# A helical minibinder against a DUF3299 domain-containing protein

The starting design is a 69-residue minibinder whose three helices lie against the loops and strands of its target, a DUF3299 domain-containing protein from Flavobacteriales. However plausible, the structures and binding effects described here are computed predictions, not measurements.

Target sequence: MNKLITVVIFFFSLSTFGQIETNWLELRDVHYKSEYNEEYDSYFQVPFFGKKIEELANKEVKITGYMLTLAPDAGVYVLSQNPYADCFFCGYGGPETAIELVLKPGHDEFLMDELVTVTGTFQLNYDDIMSGVYKIIDAVAIKE

Starting design: SEEEERQERIEYLRKRIKEVLPEFLENGGEGPEEVLAELIELRKELAEAQGVPLNFAYIRILKEFVLNQ

Predicted complex (target, then binder):
Amino acid sequence: MNKLITVVIFFFSLSTFGQIETNWLELRDVHYKSEYNEEYDSYFQVPFFGKKIEELANKEVKITGYMLTLAPDAGVYVLSQNPYADCFFCGYGGPETAIELVLKPGHDEFLMDELVTVTGTFQLNYDDIMSGVYKIIDAVAIKE
Amino acid sequence: SEEEERQERIEYLRKRIKEVLPEFLENGGEGPEEVLAELIELRKELAEAQGVPLNFAYIRILKEFVLNQ
Repeated sequence: MNKLITVVIFFFSLSTFGQIETNWLELRDVHYKSEYNEEYDSYFQVPFFGKKIEELANKEVKITGYMLTLAPDAGVYVLSQNPYADCFFCGYGGPETAIELVLKPGHDEFLMDELVTVTGTFQLNYDDIMSGVYKIIDAVAIKE
Repeated sequence: SEEEERQERIEYLRKRIKEVLPEFLENGGEGPEEVLAELIELRKELAEAQGVPLNFAYIRILKEFVLNQ
């Protein structure tokens, strides 16, 4: 029965790895339309994602960017296409240049503007006008 | 010129945002609503100067940082 046990272990080792590498150029395939919002009686930008971005939704992804340690004591971070001084929060670029991160518990400490590679589950925000358009949950960040 | 004035206004507003944003991020104490209100006003003025619709993306994440301090 050793051969049967070996075969079973070997089959588990061939499990599919679903990680998709992406980049900021691919994440720029989004456009915004002004749409009326009844709650605020105002027009807000609403995202419309391209096909490649839609295919990333709920998938394991890998992307490299600048770690913005906006509130490290609260354990919430943002991955940015640009360093802090040129980031979305400082008035540069659009919402598509930033990804909200929900890091796994026990993660390393990070400094502002560290270059990191992040893996985790990619999510899209279609309709919450107060949130960003991209999030990665169960995220792991590795310093470059 | 009007374009030069517009670009100077944009640069001024970005500089103001860079000055206010760290206070918003660090301040879990007195007056976080006031700092958030200032940041929102600066972003409204920037959108107007740039001639684009208003965009409030990521404001909830920033507000949650203050409330979780």

Residues below are the binder's unless assigned to the target. Arg14, Ile17 and Leu21 of helix 1, with Arg43 and Leu46 of helix 2, meet the target's aromatic-rich loop from Tyr84 to Tyr92. Helix 3 runs from Phe56, beside target Phe44 and Met130, to Phe65, beside target Leu70. Each round is compared with the baseline, the best design so far.

## Helix 3 and the target's aromatic loop

Round 1 puts proline in place of Phe56 and valine in place of Tyr58. The modelled interaction gets much stronger, and both swaps enter the baseline. Pro56 keeps phenylalanine's contacts with target Phe44 and Met130 and adds target Ile129. Val58 gives up tyrosine's hydrogen bonds but still touches target Phe88 and Phe89, while nearby Pro53 settles against target Ser34 and Phe44. Proline suits the start of a helix, and smaller side chains may seat helix 3 better, though neither swap is tested alone.

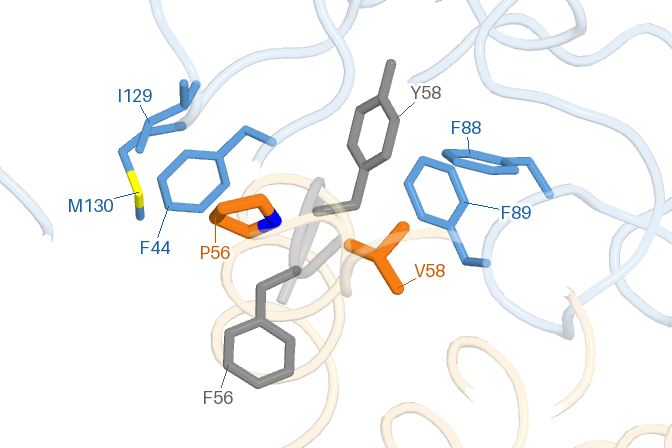
Proline at 56 and valine at 58 (orange, old side chains gray), with target Phe44, Phe88, Phe89 and Met130 (blue) and the old binder laid onto the new pose. Throughout, dashed lines are the polar contacts of just the one model drawn; the text follows the consensus of the predictions, so the two can differ.

Round 2 tries lysine in place of Arg14 and tyrosine in place of Leu46. The modelled interface deteriorates, so the baseline stands. Lys14 still touches target Tyr92 but lacks arginine's hydrogen bond to the backbone of target Gly91, which Tyr46 now bonds instead. Arg43 also loses its bond to target Phe88. Arginine's broad guanidinium group may hold this loop better than lysine's amine.

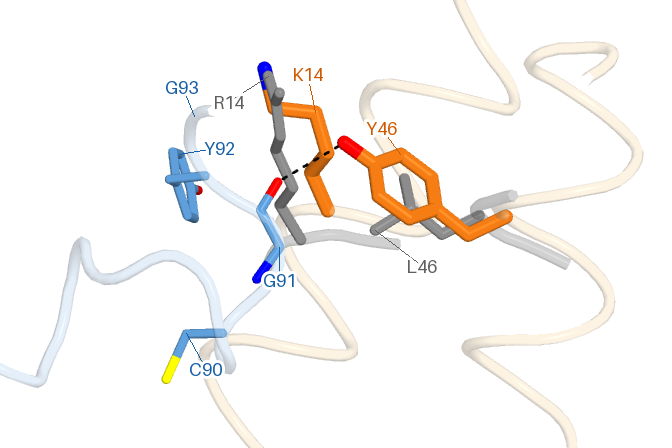
Lysine at 14 and tyrosine at 46, with target Cys90, Gly91 and Tyr92.

In round 3, with lysine in place of Leu46 and serine in place of Phe65, the modelled interaction becomes far weaker, and both are dropped. Leu46 had rested on target Gly91, and Phe65 on target Leu70 and Tyr84. The variant cannot be placed reliably, so lost hydrophobic packing is only a likely explanation.

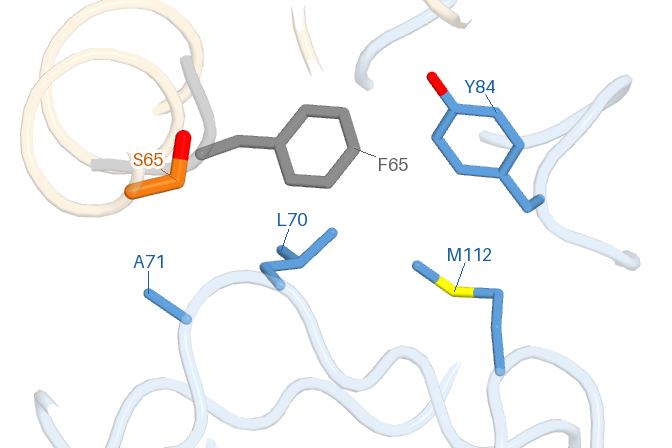
Serine at 65, laid onto the earlier pose, with target Leu70 and Tyr84.

Round 4 brings tryptophan in place of both Arg14 and Val58. The modelled interface deteriorates sharply, and neither is kept. No dependable binding arrangement emerges. A bulky indole might crowd target Phe88 and Phe89 where valine fitted, or disrupt arginine's hold on target Gly91 and Tyr92.

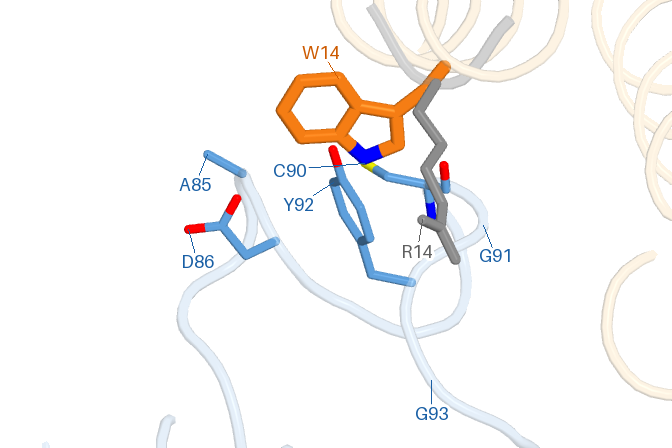
Tryptophan at 14, with target Cys90, Gly91 and Tyr92.

## The rim and the hydrophobic centre

Round 5 sets valine in place of Gln50 and isoleucine in place of Asn68. The modelled interaction weakens, leaving the baseline unchanged. Val50, on helix 2, loses glutamine's faint contact with target Gly91, and position 68, ending helix 3, shifts from target Ala71 to Ala74. Phe65 parts from target Tyr84 and Pro53 from target Ser34, losses that may outweigh new packing elsewhere.

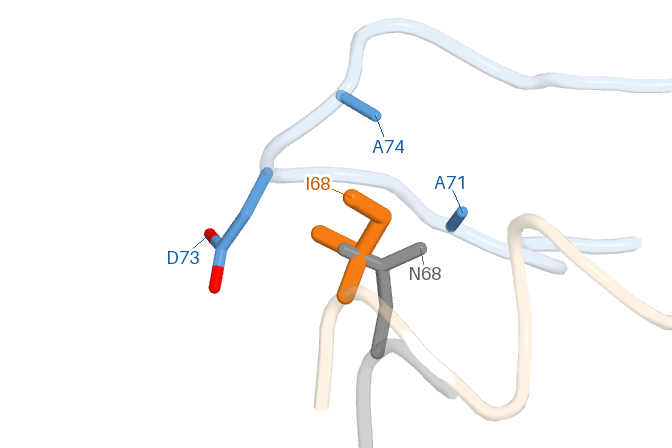
Isoleucine at 68, with target Ala71 and Ala74.

With isoleucine in place of Lys18 and aspartate in place of Glu64, round 6 gives a poorer modelled interface and is set aside. Position 18 moves from target Ala85 to target Cys90 and Tyr92, while Asp64 retains target Val76. Phe65 and Pro53 lose the same contacts as in round 5, suggesting a shift in how the binder sits.

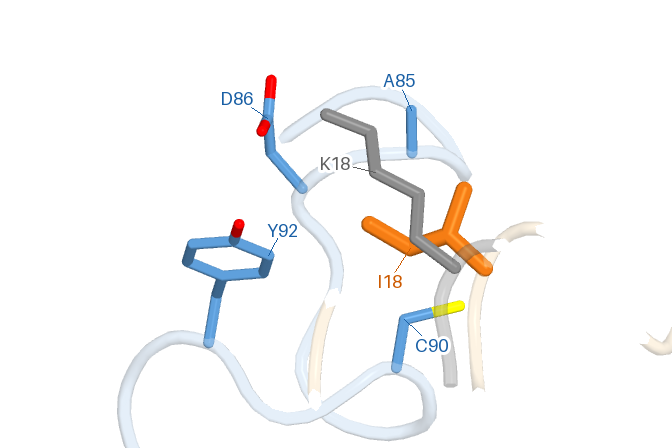
Isoleucine at 18, with target Ala85, Cys90 and Tyr92.

Round 7 tests leucine in place of Ile61, midway along helix 3. The modelled interaction is about the same, and the baseline keeps isoleucine. Both isomers touch target Phe89, and leucine also reaches target Leu70. Elsewhere Phe65 gains target Met112 while Leu46 leaves target Gly91, so the changes may cancel.

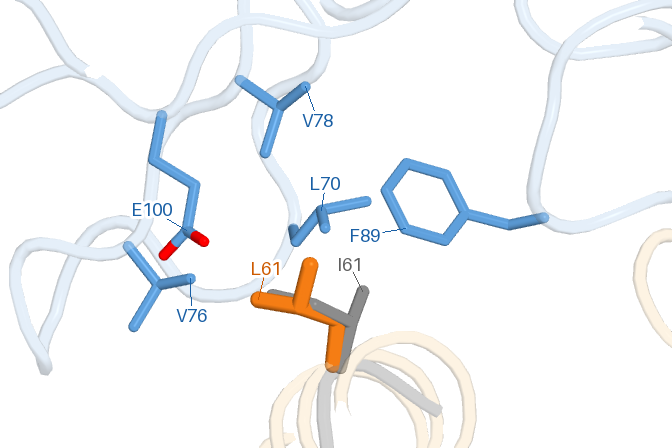
Leucine at 61, with target Leu70, Val78 and Phe89.

Round 8 introduces aspartate in place of Pro22. The modelled interface improves, and Asp22 joins the baseline. Contacts do not explain this: neither residue touches the target consistently, and Leu21 loses target Tyr84. Proline within a helix interrupts backbone hydrogen bonding, so its removal may steady helix 1.

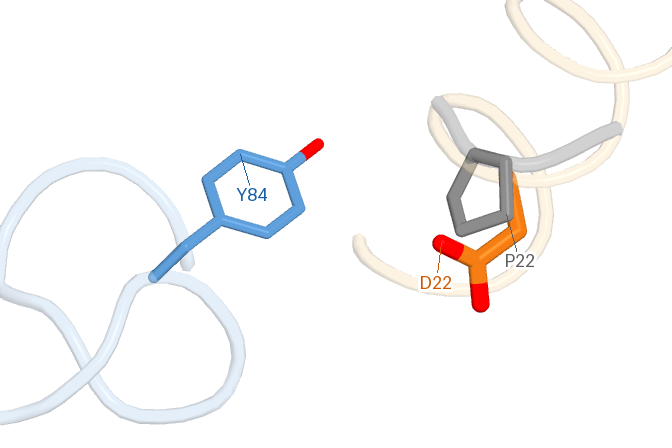
Aspartate at 22, with target Tyr84.

## The connecting loop and the face of helix 3

Round 9 uses leucine in place of Pro53 and tyrosine in place of Phe65. The modelled interaction holds steady, and neither is adopted. In the loop before helix 3, Leu53 still covers target Tyr43, Phe44 and Gln45 but misses target Ser34. Tyr65 preserves the ring's packing and adds a hydrogen bond to target Tyr84, with no net benefit for the pair.

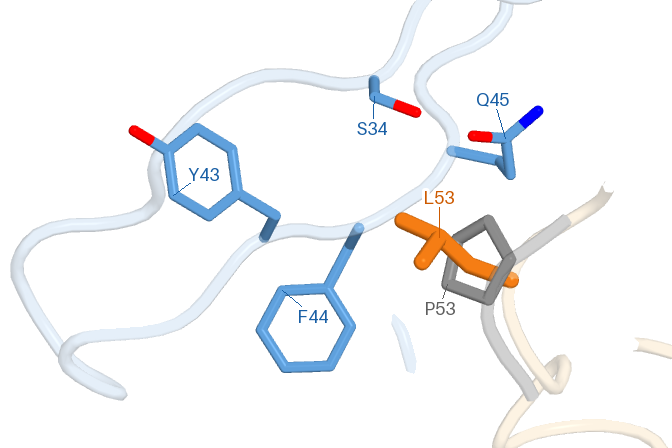
Leucine at 53, with target Ser34, Tyr43, Phe44 and Gln45.

Glutamine in place of Glu11 and leucine in place of Phe65, in round 10, leave the modelled interface much as it was, and the baseline stays. Glu11, on helix 1, only grazed target Tyr92, so glutamine has little to lose. Leu65 gives up target Tyr84 but still covers target Leu70, suggesting that an aromatic ring is not essential here.

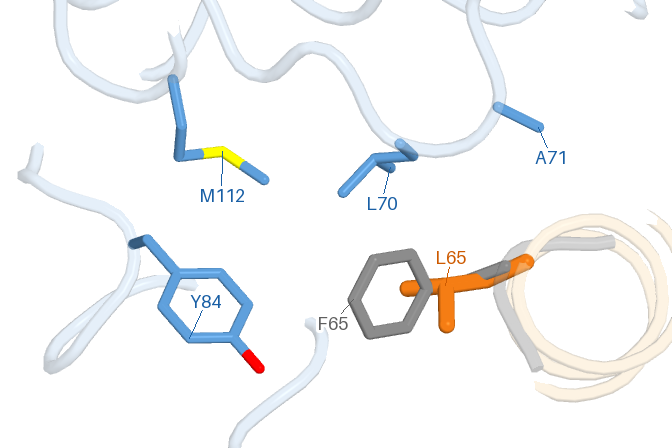
Leucine at 65, with target Leu70 and Tyr84.

Round 11 puts methionine in place of Ile61 and isoleucine in place of Phe65. The modelled interaction gets weaker, and both are discarded. Met61 keeps target Phe89 and extends to target Glu100, a charged partner for a nonpolar chain. Ile65 keeps target Leu70 but trades target Tyr84 for Phe89. Either that polarity mismatch or isoleucine's branched shape could be responsible.

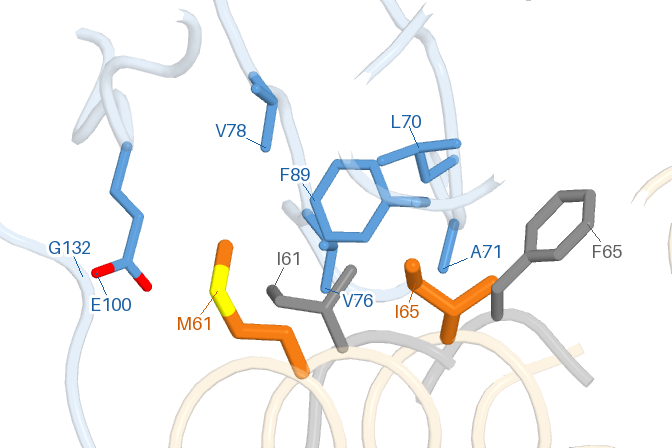
Methionine at 61 and isoleucine at 65, with target Leu70, Phe89 and Glu100.

Round 12 combines aspartate in place of Asn55 with leucine in place of Ile61. The modelled interaction strengthens, and both carry forward. Where isoleucine touched only target Phe89, Leu61 nestles among target Leu70, Val78, Phe88 and Phe89. Arg14 gains a hydrogen bond to the backbone of target Cys90. Asp55, like asparagine, hardly meets the target, but its negative charge may stabilize the start of helix 3. Since leucine alone made little difference in round 7, the gain appears to need Asp55, the earlier Asp22, or both.

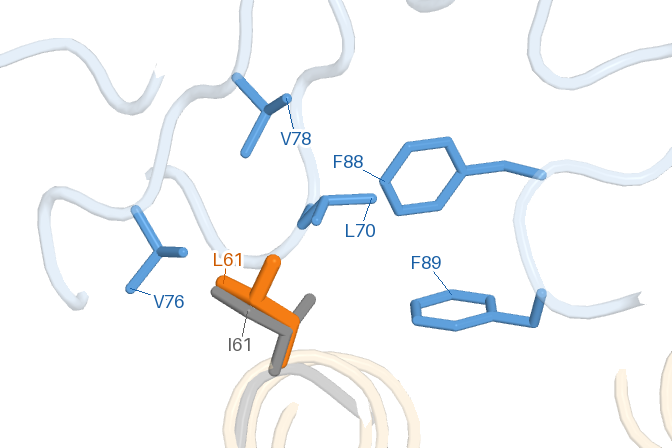
Leucine at 61, with target Leu70, Val78, Phe88 and Phe89.

Round 13 has tryptophan in place of Ile17 and valine in place of Asp55. The modelled interface deteriorates greatly, and the baseline is retained. Trp17 adds target Phe89 to isoleucine's contact with target Cys90, and Val55 reaches target Phe88. However, Arg14 releases target Cys90 and Lys18 leaves target Cys87. The indole may displace helix 1, or valine may unsettle the start of helix 3.

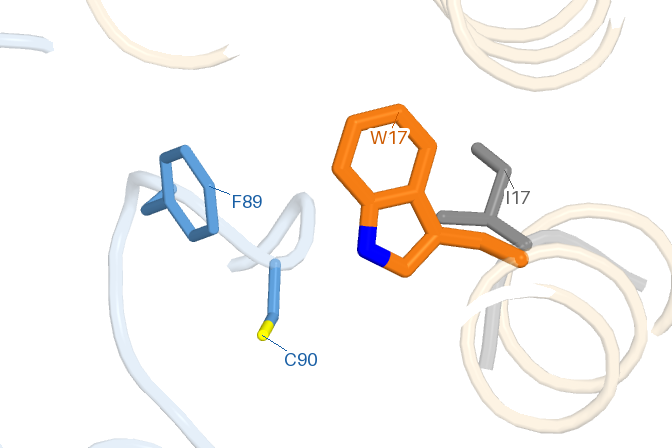
Tryptophan at 17, with target Phe89 and Cys90.

## Along helix 3 and its tail

Arginine in place of Gln69, in round 14, makes little difference to the modelled interaction and is not kept. Glutamine brushed target Leu70, whereas arginine hydrogen-bonds to its backbone. At the chain's end, where motion and water probably compete, such a bond may be worth little.

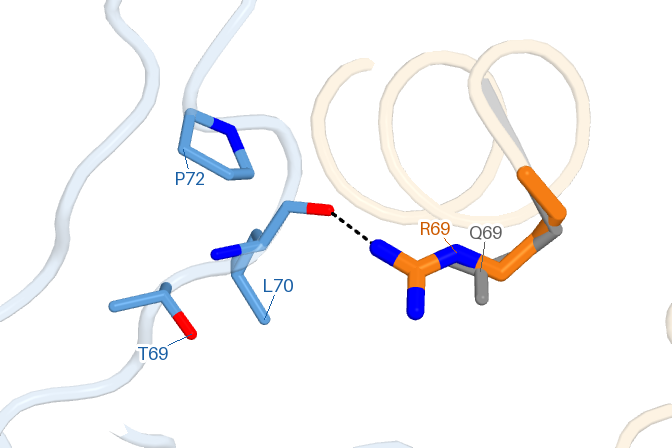
Arginine at 69, with target Thr69, Leu70 and Pro72.

Round 15 tries tyrosine in place of Leu46 and asparagine in place of Ala57. The modelled interface is essentially unchanged, as is the baseline. Tyr46 turns a glancing contact into a hydrogen bond with the backbone of target Gly91. Asn57 bonds to target Glu100, but alanine's backbone bond to target Ile129 disappears, as does Arg14's bond to target Cys90. These exchanges may balance. That Tyr46 is tolerated here points tentatively to Lys14 as the liability in round 2.

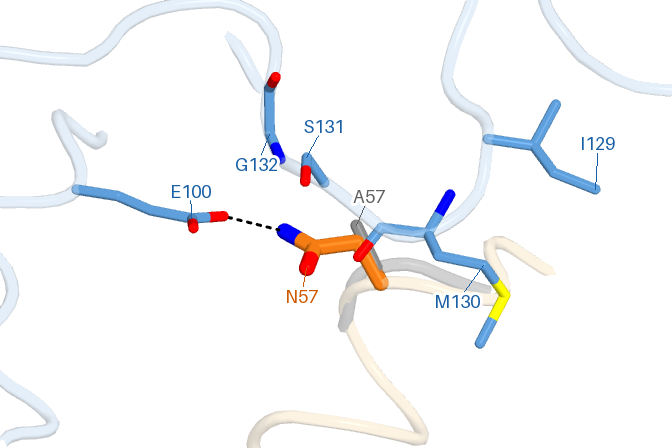
Asparagine at 57, with target Glu100, Ile129, Met130 and Ser131.

Round 16 tests valine in place of Leu61. The modelled interaction gets weaker, so leucine stays. Valine touches target Phe89 but no longer target Leu70, Val78 or Phe88, and Arg14 loses target Cys90. This single swap suggests that a side chain one carbon shorter underfills the hydrophobic centre.

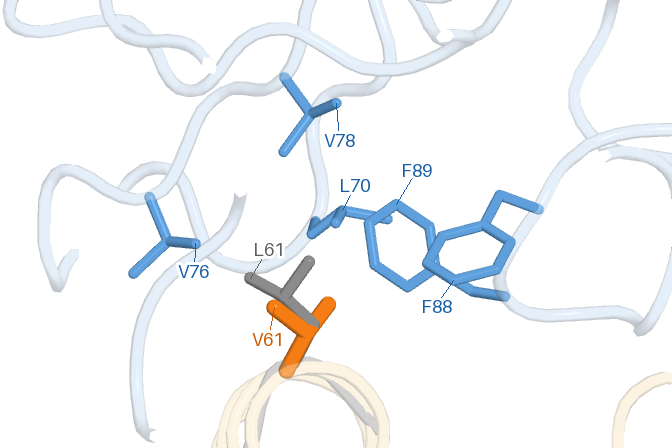
Valine at 61, with target Leu70, Val78, Phe88 and Phe89.

In round 17, tyrosine in place of Glu64 leaves the modelled interaction about level and is not adopted. The ring keeps glutamate's contact with target Val76 and spreads onto target Ala71 and Ala74. Covering these small side chains at the rim apparently adds little.

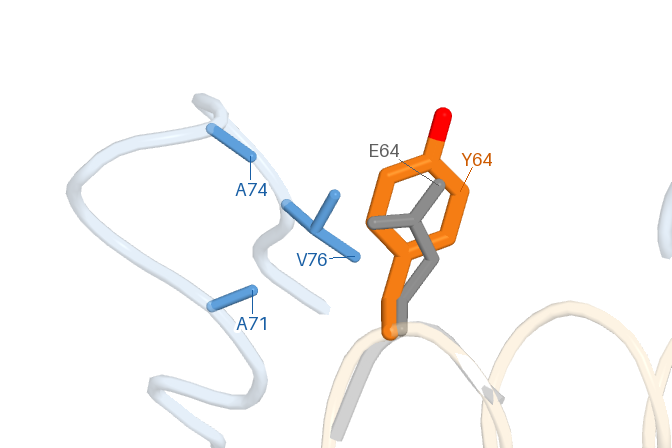
Tyrosine at 64, with target Ala71, Ala74 and Val76.

## The whole interface

The best design comes from round 12 and carries Asp22, Asp55, Pro56, Val58 and Leu61. Its modelled interaction is far stronger than the starting design's, and its interface is predicted with confidence.

Final design: SEEEERQERIEYLRKRIKEVLDEFLENGGEGPEEVLAELIELRKELAEAQGVPLDPAVIRLLKEFVLNQ

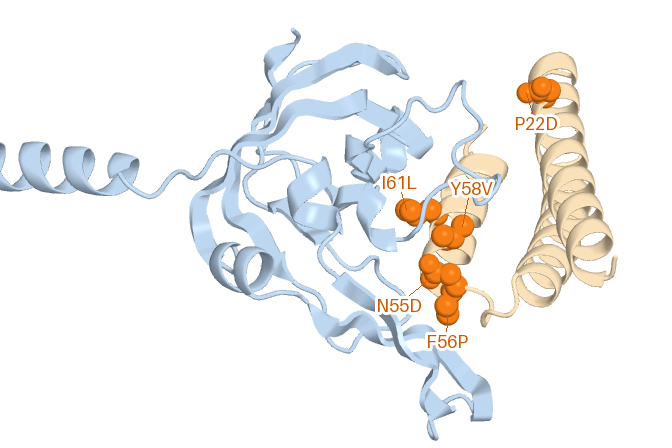
The final complex, target pale blue and binder pale orange, with side chains that differ from the start as orange spheres.

The predictions favor a hydrophobic centre built around target Leu70 and Phe89. Leucine fills it at position 61, supported by phenylalanine at 65, where tyrosine or leucine also seems tolerable. Pro53 and Pro56 cover the area around target Phe44, and the compact pair Pro56 and Val58 is preferred to the original aromatics. Polar anchors surround this packing: Arg14 and Arg43 bond to the backbone of the target's aromatic loop, and Arg60 forms a salt bridge with target Glu100. Aspartates at 22 and 55 may help by supporting the binder's own helices.

The predictions disfavor proline at 22 and valine at 61. Less certainly, because these swaps came in pairs, they argue against serine at 65, lysine at 14 or 46, and tryptophan at 14, 17 or 58. They favor side chains that fill the centre without crowding the target's loop, and give little reward for extra contacts at the rim.